Substitutions in an antibody Fv against molybdopterin converting factor subunit 1

The target was molybdopterin converting factor, subunit 1, from Bacillota.

Target sequence: MKIEVRLFAYFREGRDKKYFMEINKENITSRHILEELNIKVEEVAILLINGRDGKVDTLLKDGDVLSLFPPVGGG

Starting antibody Fv: VH: QVQLVQSGAEVKKPGASVKVSCKASGYTFTDYTMHWVRQAPGQGLEWMGYINLIIGLIKYNEKFKGKATMTSDTSASTAYMELSSLRSDDTAVYYCARSLYRSHVMGYWGQGTTVTVSS VL: DIVMTQSPSTLSASVGDRVTITCKASQSIHKMLAWYQQKPGKAPKLLISDASKLQSGVPSRFSGSGSGTEFTLTISSLQPDDFATYFCQQDLSAPFTFGQGTKLEIK

Modelled complex:
């Protein structure tokens, strides 16, 4: 299974903007990808799978694009 | 108790290859990430790469791409690292290290395997 | 690659001293920093994760602090067992780079 992961805003600090991951296991979710990238679920404000709102525990499919956004502004 | 037991020391000639094993016990092998780290004589630690056994993903430090090949045998709870086309500057101690739970922090280390490359 | 720079490279101290080792990252790593102790001929041992989280079985005289780009390891009262080399490592993103090490020697 091949997944593209796109990071936005401060998730890019110390990281790349985009990752291509080759995953050789079944039943993989966005939660597993977050753990691989050292991003806490609590830090994600918007999670998109193929441009649409996704759930952190929804199974990923070959070719999926995961987009991850933190809260805006901070302030 | 978590244990990582590595294969014994190796002496090789330039151009040969070596395969280092790291047998794990005391935990569920497929629930963690296994890292490889090298330490040349009198030098610091250098991260080589890992296998994330949870998702089946392998990541190499670009410096070791083409030099190192990381594999695993889940039925034997054993990780392997093969070094190809050995050169004298590949002489080092090679460690396997298991991550902490849901982390890339290296909480448990093997005893190290000394690989010596000399003509 | 995120470069980790330790200072000092060598530190001489006496039993009972308070010692501090510094680690700087070339860019922000938030709190994604670990400290390891290594004695001659032995594998490294994890002391601290997440900049300040003391690992089980590590004496309370060890502490870590910092965030962003500057981090410290402090030993409040040096013991004979503490003479070793100490490494920091960022664990934010691959390659998971180490500092060059700080050798703590008996004065």
């Amino acid at each position: 299974m091949k997944i593209e992961v796109r990071l936005f805003a401060y998730f890019r600090e110390g990281r790349d903007k985009k990752y291509f991951m080759e995953i050789n296991k079944e039943n993989i979710t966005s939660r597993h990808i977050l753990e691989e990238l050292n991003i806490k679920v609590e830090e994600v404000a918007i999670l998109l799978i193929n441009g649409r709102d996704g759930k952190v525990d929804t199974l990923l499919k070959d070719g999926d694009v995961l987009s991850l956004f933190p809260p805006v502004g901070g302030g | 108790q978590v244990q990582l037991v590595q294969s014994g020391a190796e002496v090789k000639k330039p151009g040969a290859s070596v395969k280092v094993s790291c047998k794990a016990s005391g935990y569920t092998f497929t629930d963690y990430t296994m890292h490889w780290v090298r330490q040349a004589p009198g030098q610091g630690l250098e991260w080589m790469g890992y296998i994330n056994l949870i998702i089946g993903l392998i990541k190499y430090n670009e410096k070791f791409k083409g030099k190192a090949t990381m594999t695993s045998d889940t039925s034997a709870s054993t990780a392997y690292m093969e070094l190809s086309s050995l050169r004298s500057d590949d002489t080092a101690v090679y460690y396997c290290a298991r991550s902490l739970y849901r982390s890339h922090v290296m909480g448990y280390w093997g005893q190290g395997t000394t690989v010596t490359v000399s003509s | 690659d995120i470069v980790m720079t330790q200072s000092p490279s060598t530190l001489s101290a006496s039993v009972g001293d308070r010692v501090t080792i510094t680690c700087k990252a070339s860019q922000s790593i938030h709190k994604m920093l670990a400290w390891y102790q290594q004695k001659p001929g032995k594998a490294p041992k994890l002391l601290i994760s997440d900049a300040s989280k003391l690992q089980s079985g590590v004496p309370s005289r060890f502490s870590g602090s910092g965030s962003g780009t500057e981090f410290t390891l402090t030993i409040s009262s040096l013991q004979p067992d503490d003479f070793a080399t100490y490494f920091c490592q960022q664990d934010l993103s691959a390659p998971f780079t180490f500092g060059q090490g700080t050798k703590l020697e008996i004065k």

All structures and binding outcomes here were predicted by a model, and none was measured in an experiment.

The first step combined H:I55F in CDR-H2 with H:R102P in CDR-H3 (H: and L: mark the heavy and light chains, target residues have no prefix, and each chain is numbered sequentially). H:I55 lay against I23, I28, H32 and E36 and made a backbone hydrogen bond with N24, while H:R102 formed a salt bridge with E35. The takeaway for this pair was that predicted binding deteriorated sharply, so the starting design remained the incumbent, the best so far. The model could not place the antibody reliably. A bulky ring or a backbone-constraining proline could each have been responsible.

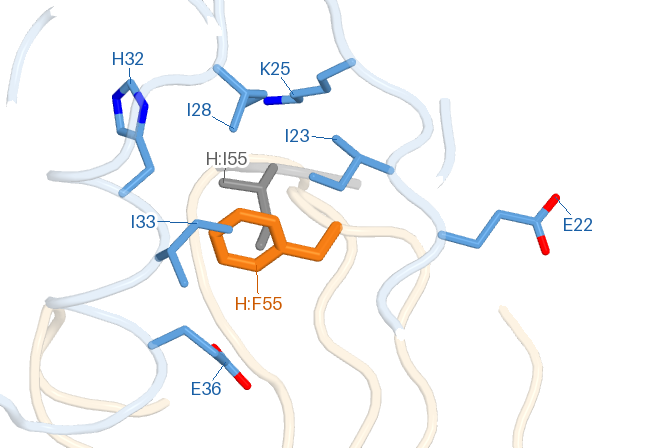
H:I55F with target residues including I23, I28, H32 and E36, the old side chain in gray, the new one in orange and the target in blue. Only one of the repeated predictions is pictured each time, with dashes for its possible hydrogen bonds; the discussion ignores those that don't recur across predictions.

Step two paired H:N52T in CDR-H2 with L:Q27S in CDR-L1. H:N52 hydrogen-bonded to E36, and L:Q27 rested against G14. For the binder carrying both, predicted association was strongly disfavored relative to the incumbent. No dependable arrangement emerged. The shorter side chains may have failed to reach their partners, but their effects could not be separated.

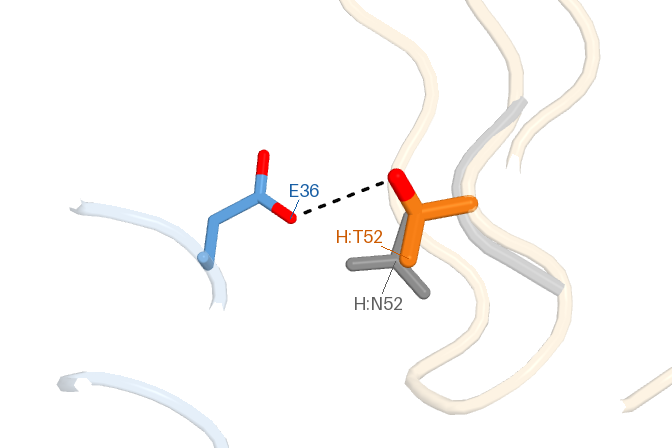
H:N52T with target residue E36.

Step three tried H:I55L alone, at the isoleucine nestled among I23, I28, H32 and E36. Calculations indicated that it was roughly neutral toward complex formation, and it was not kept. Leucine retained those neighbors and added I33, while the loop lost its backbone hydrogen bonds to N24 and K25. The gains and losses may have canceled.

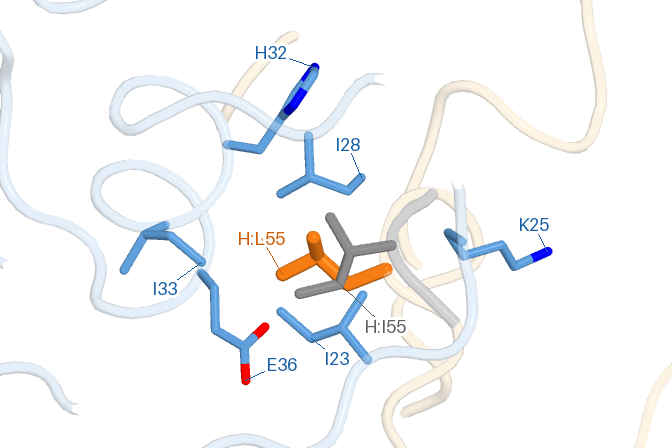
H:I55L with target residues I23, K25, I28, H32, I33 and E36.

Step four made H:T33F in CDR-H1, where threonine had no consistent contact with the target. Were the binder to take this on, the model suggested, binding would improve, and the variant became the incumbent. Phenylalanine settled against E36 on the target helix, and H:L57 gained contacts with I23 and E36, although the backbone bonds to N24 disappeared. The larger ring probably filled space that threonine had left open.

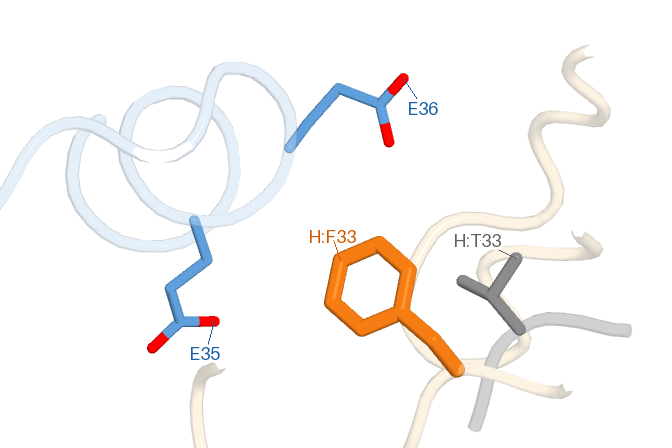
H:T33F with target residues E35 and E36.

Step five combined H:H104Y in CDR-H3 with L:S93Q in CDR-L3. The histidine hydrogen-bonded to the backbone of E35 and E36 and touched N38, and the serine bonded to the backbone of G14. Per the model, the pair probably lowered affinity greatly, and it was dropped. The complex was too uncertain to interpret, though larger side chains could plausibly have upset these closely spaced bonds.

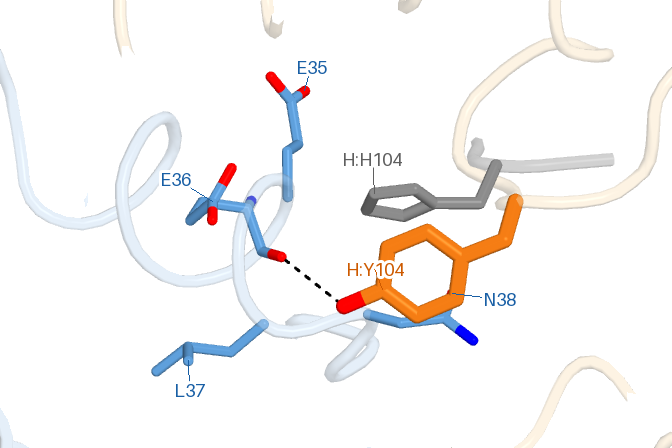
H:H104Y with target residues E35, E36, L37 and N38.

Step six joined H:F33H to L:S93Y, replacing the ring against E36 and the serine bonded to G14. The takeaway was a large deterioration in predicted binding, and the incumbent stood. Histidine made no lasting contact, and H:L57 let go of I23 and E36. Tyrosine bonded to the backbone of E13 and lay along G14 and R15. Undoing the contacts from step four likely hurt, but the tyrosine may have contributed too.

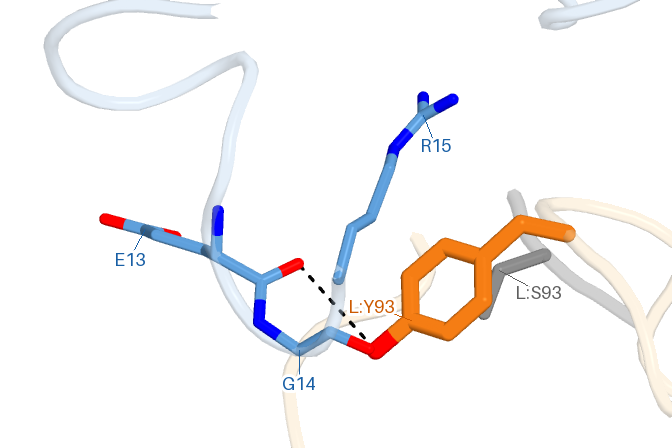
L:S93Y with target residues E13, G14 and R15.

Step seven tested H:R102V. The arginine formed a salt bridge with E35 but also lay against the similarly charged R31. For the binder carrying valine, modelled association was disfavored relative to the incumbent, so arginine stayed. Valine still touched E35 but could not pair with its charge, suggesting that the bridge was worth more than any repulsion from R31.

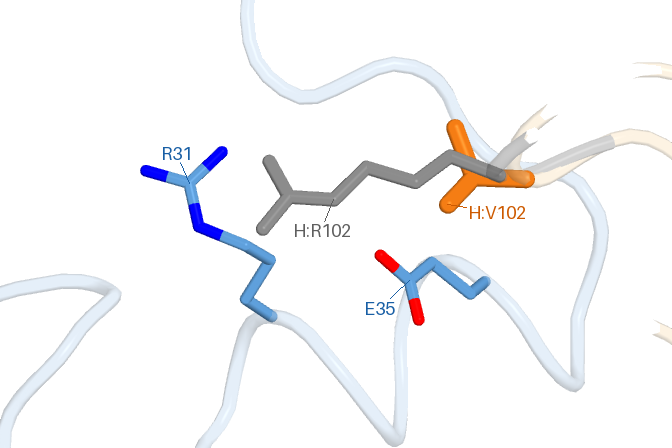
H:R102V with target residues R31 and E35.

Step eight combined H:R102D with L:S93Q, changing the arginine beside R31 and E35 and the serine bonded to G14. Calculations indicated that the pair disfavored complex formation, and neither was kept. Aspartate did not pair with R31 and only grazed K40, while glutamine touched G14 without the hydrogen bond. Either lost interaction could explain the result.

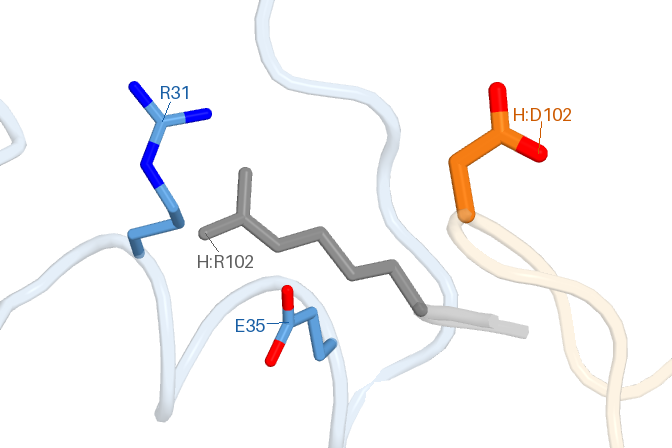
H:R102D with target residues R31 and E35.

Step nine took H:H104Y alone, replacing the histidine that touched N38 and held the backbone of E35 and E36. Adopting it would bring a predicted loss of binding, so histidine stayed. Tyrosine bonded to the backbone of E36 and L37 instead, and the close contacts of H:R102 with E35 and L:M32 with N38 fell away. The longer ring seemingly disturbed the fit around the helix end. The loss was milder than in step five, suggesting that L:S93Q had added to the damage there.

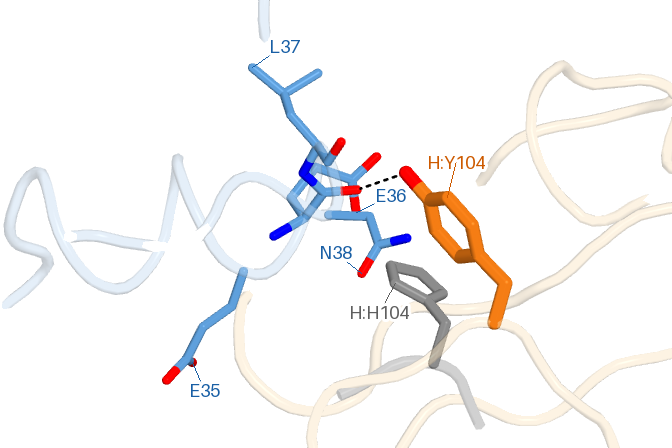
H:H104Y with target residues E35 through N38.

Step ten paired H:I54R in CDR-H2 with H:H104N. The isoleucine rested against the target's H32, and the histidine bonded to the helix backbone. Per the model, these substitutions probably cut affinity severely, and they were discarded. With no trustworthy structure of the complex, contacts could not explain the loss or assign it to either change.

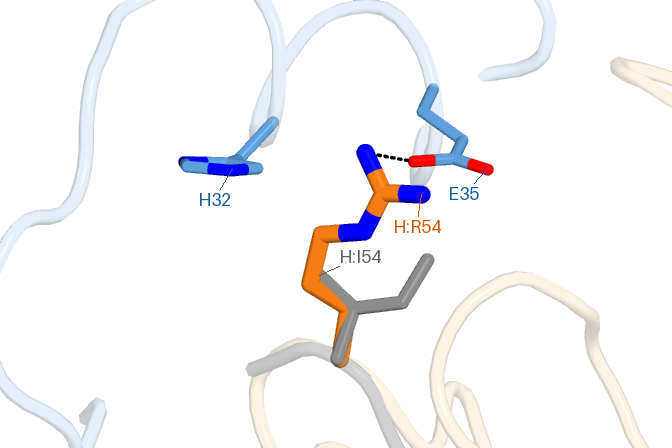
H:I54R with target residues H32 and E35.

Step eleven combined H:I55L with L:H30R in CDR-L1. The isoleucine sat among I23, I28, H32 and E36, while L:H30 only brushed Y10 and E13. Here the takeaway was that predicted binding improved, and both substitutions entered the incumbent. Leucine kept the same neighbors. Arginine lay against Y10 and formed a salt bridge with E43, despite approaching the positive R15. Since H:I55L had been neutral earlier, the arginine's reach was a plausible explanation, but neither change was tested alone in this background.

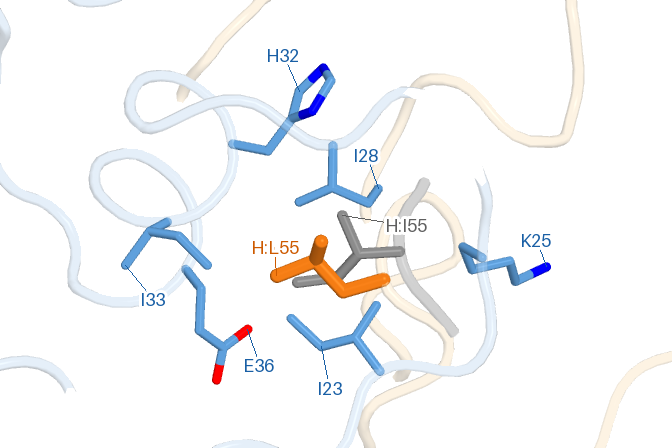
H:I55L with target residues I23, K25, I28, H32, I33 and E36.

Step twelve made L:M32Y in CDR-L1 and L:L92W in CDR-L3. The methionine touched N38, and the leucine had only glancing contact with E13 and G14. For the binder carrying both, computed association was favored over the incumbent, which it replaced. Tyrosine lay against K40 and E43, hydrogen-bonding to the K40 backbone and to E43. Tryptophan fitted against Y10, F11 and R15, bonded to the E13 backbone, and used its own backbone to bond with R15. Both aromatics offer a broad surface plus a hydrogen-bond donor, which probably suited this mix of rings, charges and exposed backbone.

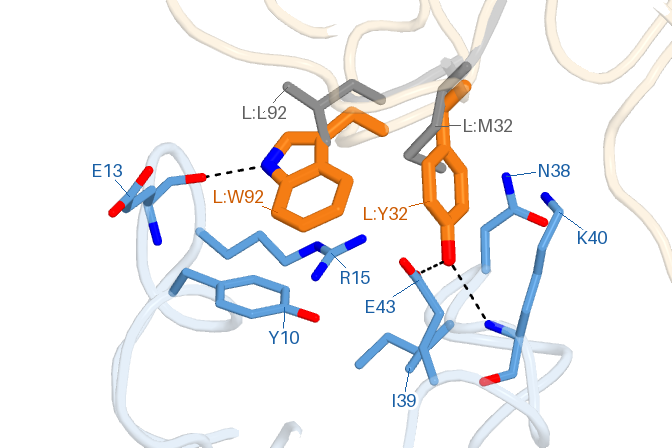
L:L92W and L:M32Y with target residues including Y10, E13, R15, N38, K40 and E43.

Step thirteen paired H:I54D with L:D50K in CDR-L2. The isoleucine now only skimmed K25 and H32, whereas L:D50 formed a salt bridge with K40. Calculations indicated that the pair disfavored complex formation, and it was set aside. The new aspartate paired with K25, but the lysine found no stable partner and H:L55 lost contact with I28. Repulsion from K40 or a shifted CDR-H2 may have outweighed the new bridge.

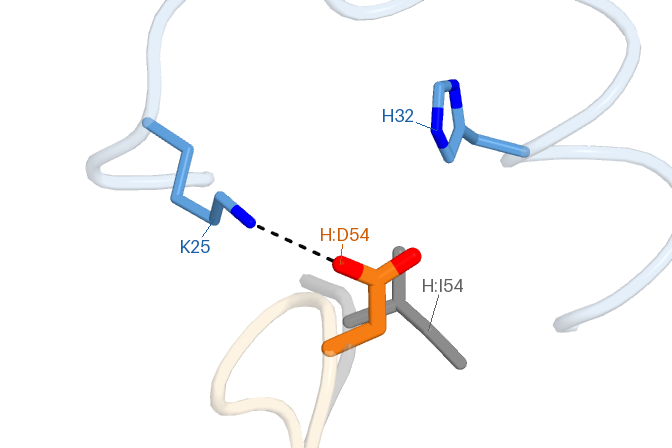
H:I54D with target residues K25 and H32.

Step fourteen tried L:W92V, at the tryptophan engaging Y10, F11, E13 and R15. Were the binder to take on valine, the expected result would be a large loss of binding, so tryptophan stayed. Valine made only a backbone hydrogen bond to N38, and bonds from H:H104, L:Q27 and L:Y32 also vanished. The large ring apparently both covered its own patch and steadied the surrounding interface.

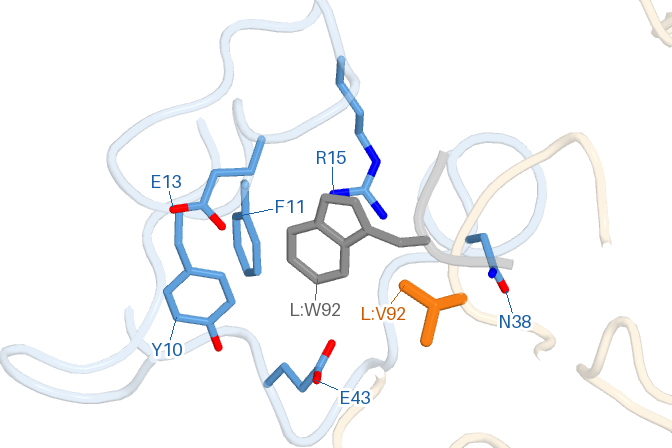
L:W92V with target residues Y10, F11, E13, R15, N38 and E43.

Step fifteen tested L:D50Q, at the aspartate paired with K40. Per the model, it probably left affinity about the same, and the incumbent was retained. Glutamine hardly reached K40, so that salt bridge seemed dispensable, perhaps because water competes well for exposed charges. Losing the bridge was therefore unlikely to explain step thirteen by itself.

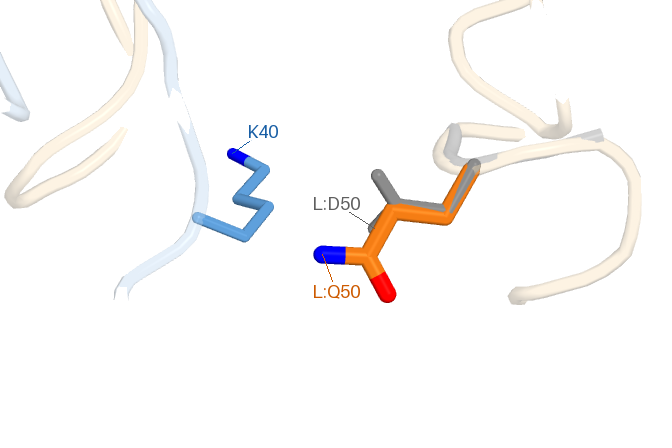
L:D50Q with target residue K40.

Step sixteen made L:S93G, at the serine that bonded to the G14 backbone and leaned on R15. The takeaway was that predicted binding held steady, and the substitution was not adopted. Glycine kept only faint contact with those residues, while H:L57 picked up M21. The serine's bond apparently mattered little, at least with tryptophan next door.

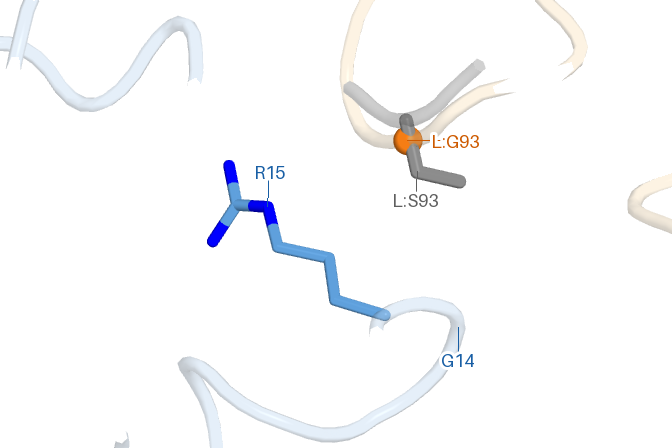
L:S93G with target residues G14 and R15.

Step seventeen combined H:G56E in CDR-H2 with L:R30M. The glycine scarcely met K25, and the arginine touched Y10 and paired with E43. For the binder carrying both, predicted association was on par with the incumbent, which stayed. Glutamate formed a salt bridge with K25, while methionine kept the Y10 contact without the E43 bridge. One bridge may have compensated for the other, or neither may have counted for much.

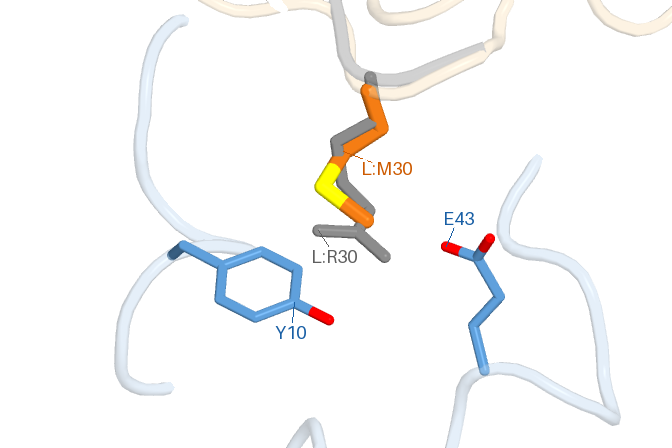
L:R30M with target residues Y10 and E43.

The best design overall came from step twelve and carried H:T33F, H:I55L, L:H30R, L:M32Y and L:L92W. Its predicted binding was far better than that of the start, and its interface was modelled with confidence.

Final design: VH: QVQLVQSGAEVKKPGASVKVSCKASGYTFTDYFMHWVRQAPGQGLEWMGYINLILGLIKYNEKFKGKATMTSDTSASTAYMELSSLRSDDTAVYYCARSLYRSHVMGYWGQGTTVTVSS VL: DIVMTQSPSTLSASVGDRVTITCKASQSIRKYLAWYQQKPGKAPKLLISDASKLQSGVPSRFSGSGSGTEFTLTISSLQPDDFATYFCQQDWSAPFTFGQGTKLEIK

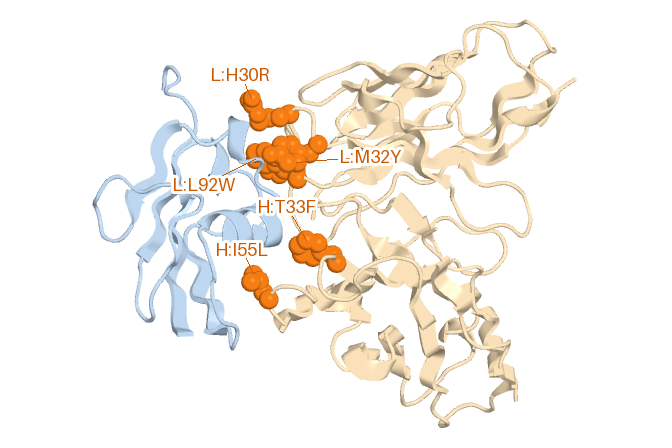
The whole final complex, with the target in pale blue, the binder in pale orange and side chains that differ from the start as orange spheres.

The predictions favored a binder that held two neighboring parts of this target. Along the helix bearing E35 and E36, they favored phenylalanine at H:33, arginine at H:102 to pair with E35, and histidine at H:104 to bond with the backbone. H:Y50 and H:N52 supplied further hydrogen bonds to E36. Beside them, the hydrophobic patch around I23 and I28 accepted either isoleucine or leucine at H:55.

On the light chain, the clearest preference was for tryptophan at L:92, against Y10, F11 and R15. Tyrosine at L:32 engaged K40 and E43, and a long side chain at L:30 reached Y10, although neither contribution was isolated. Glutamine at L:50 and glycine at L:93 were tolerated.

The predictions argued against shrinking L:92 to valine, giving up the arginine at H:102, or enlarging H:104 to tyrosine. Larger residues at L:93, charges at H:54, phenylalanine at H:55, histidine at H:33 and lysine at L:50 appeared only in unfavorable pairs, so the evidence against each was weaker.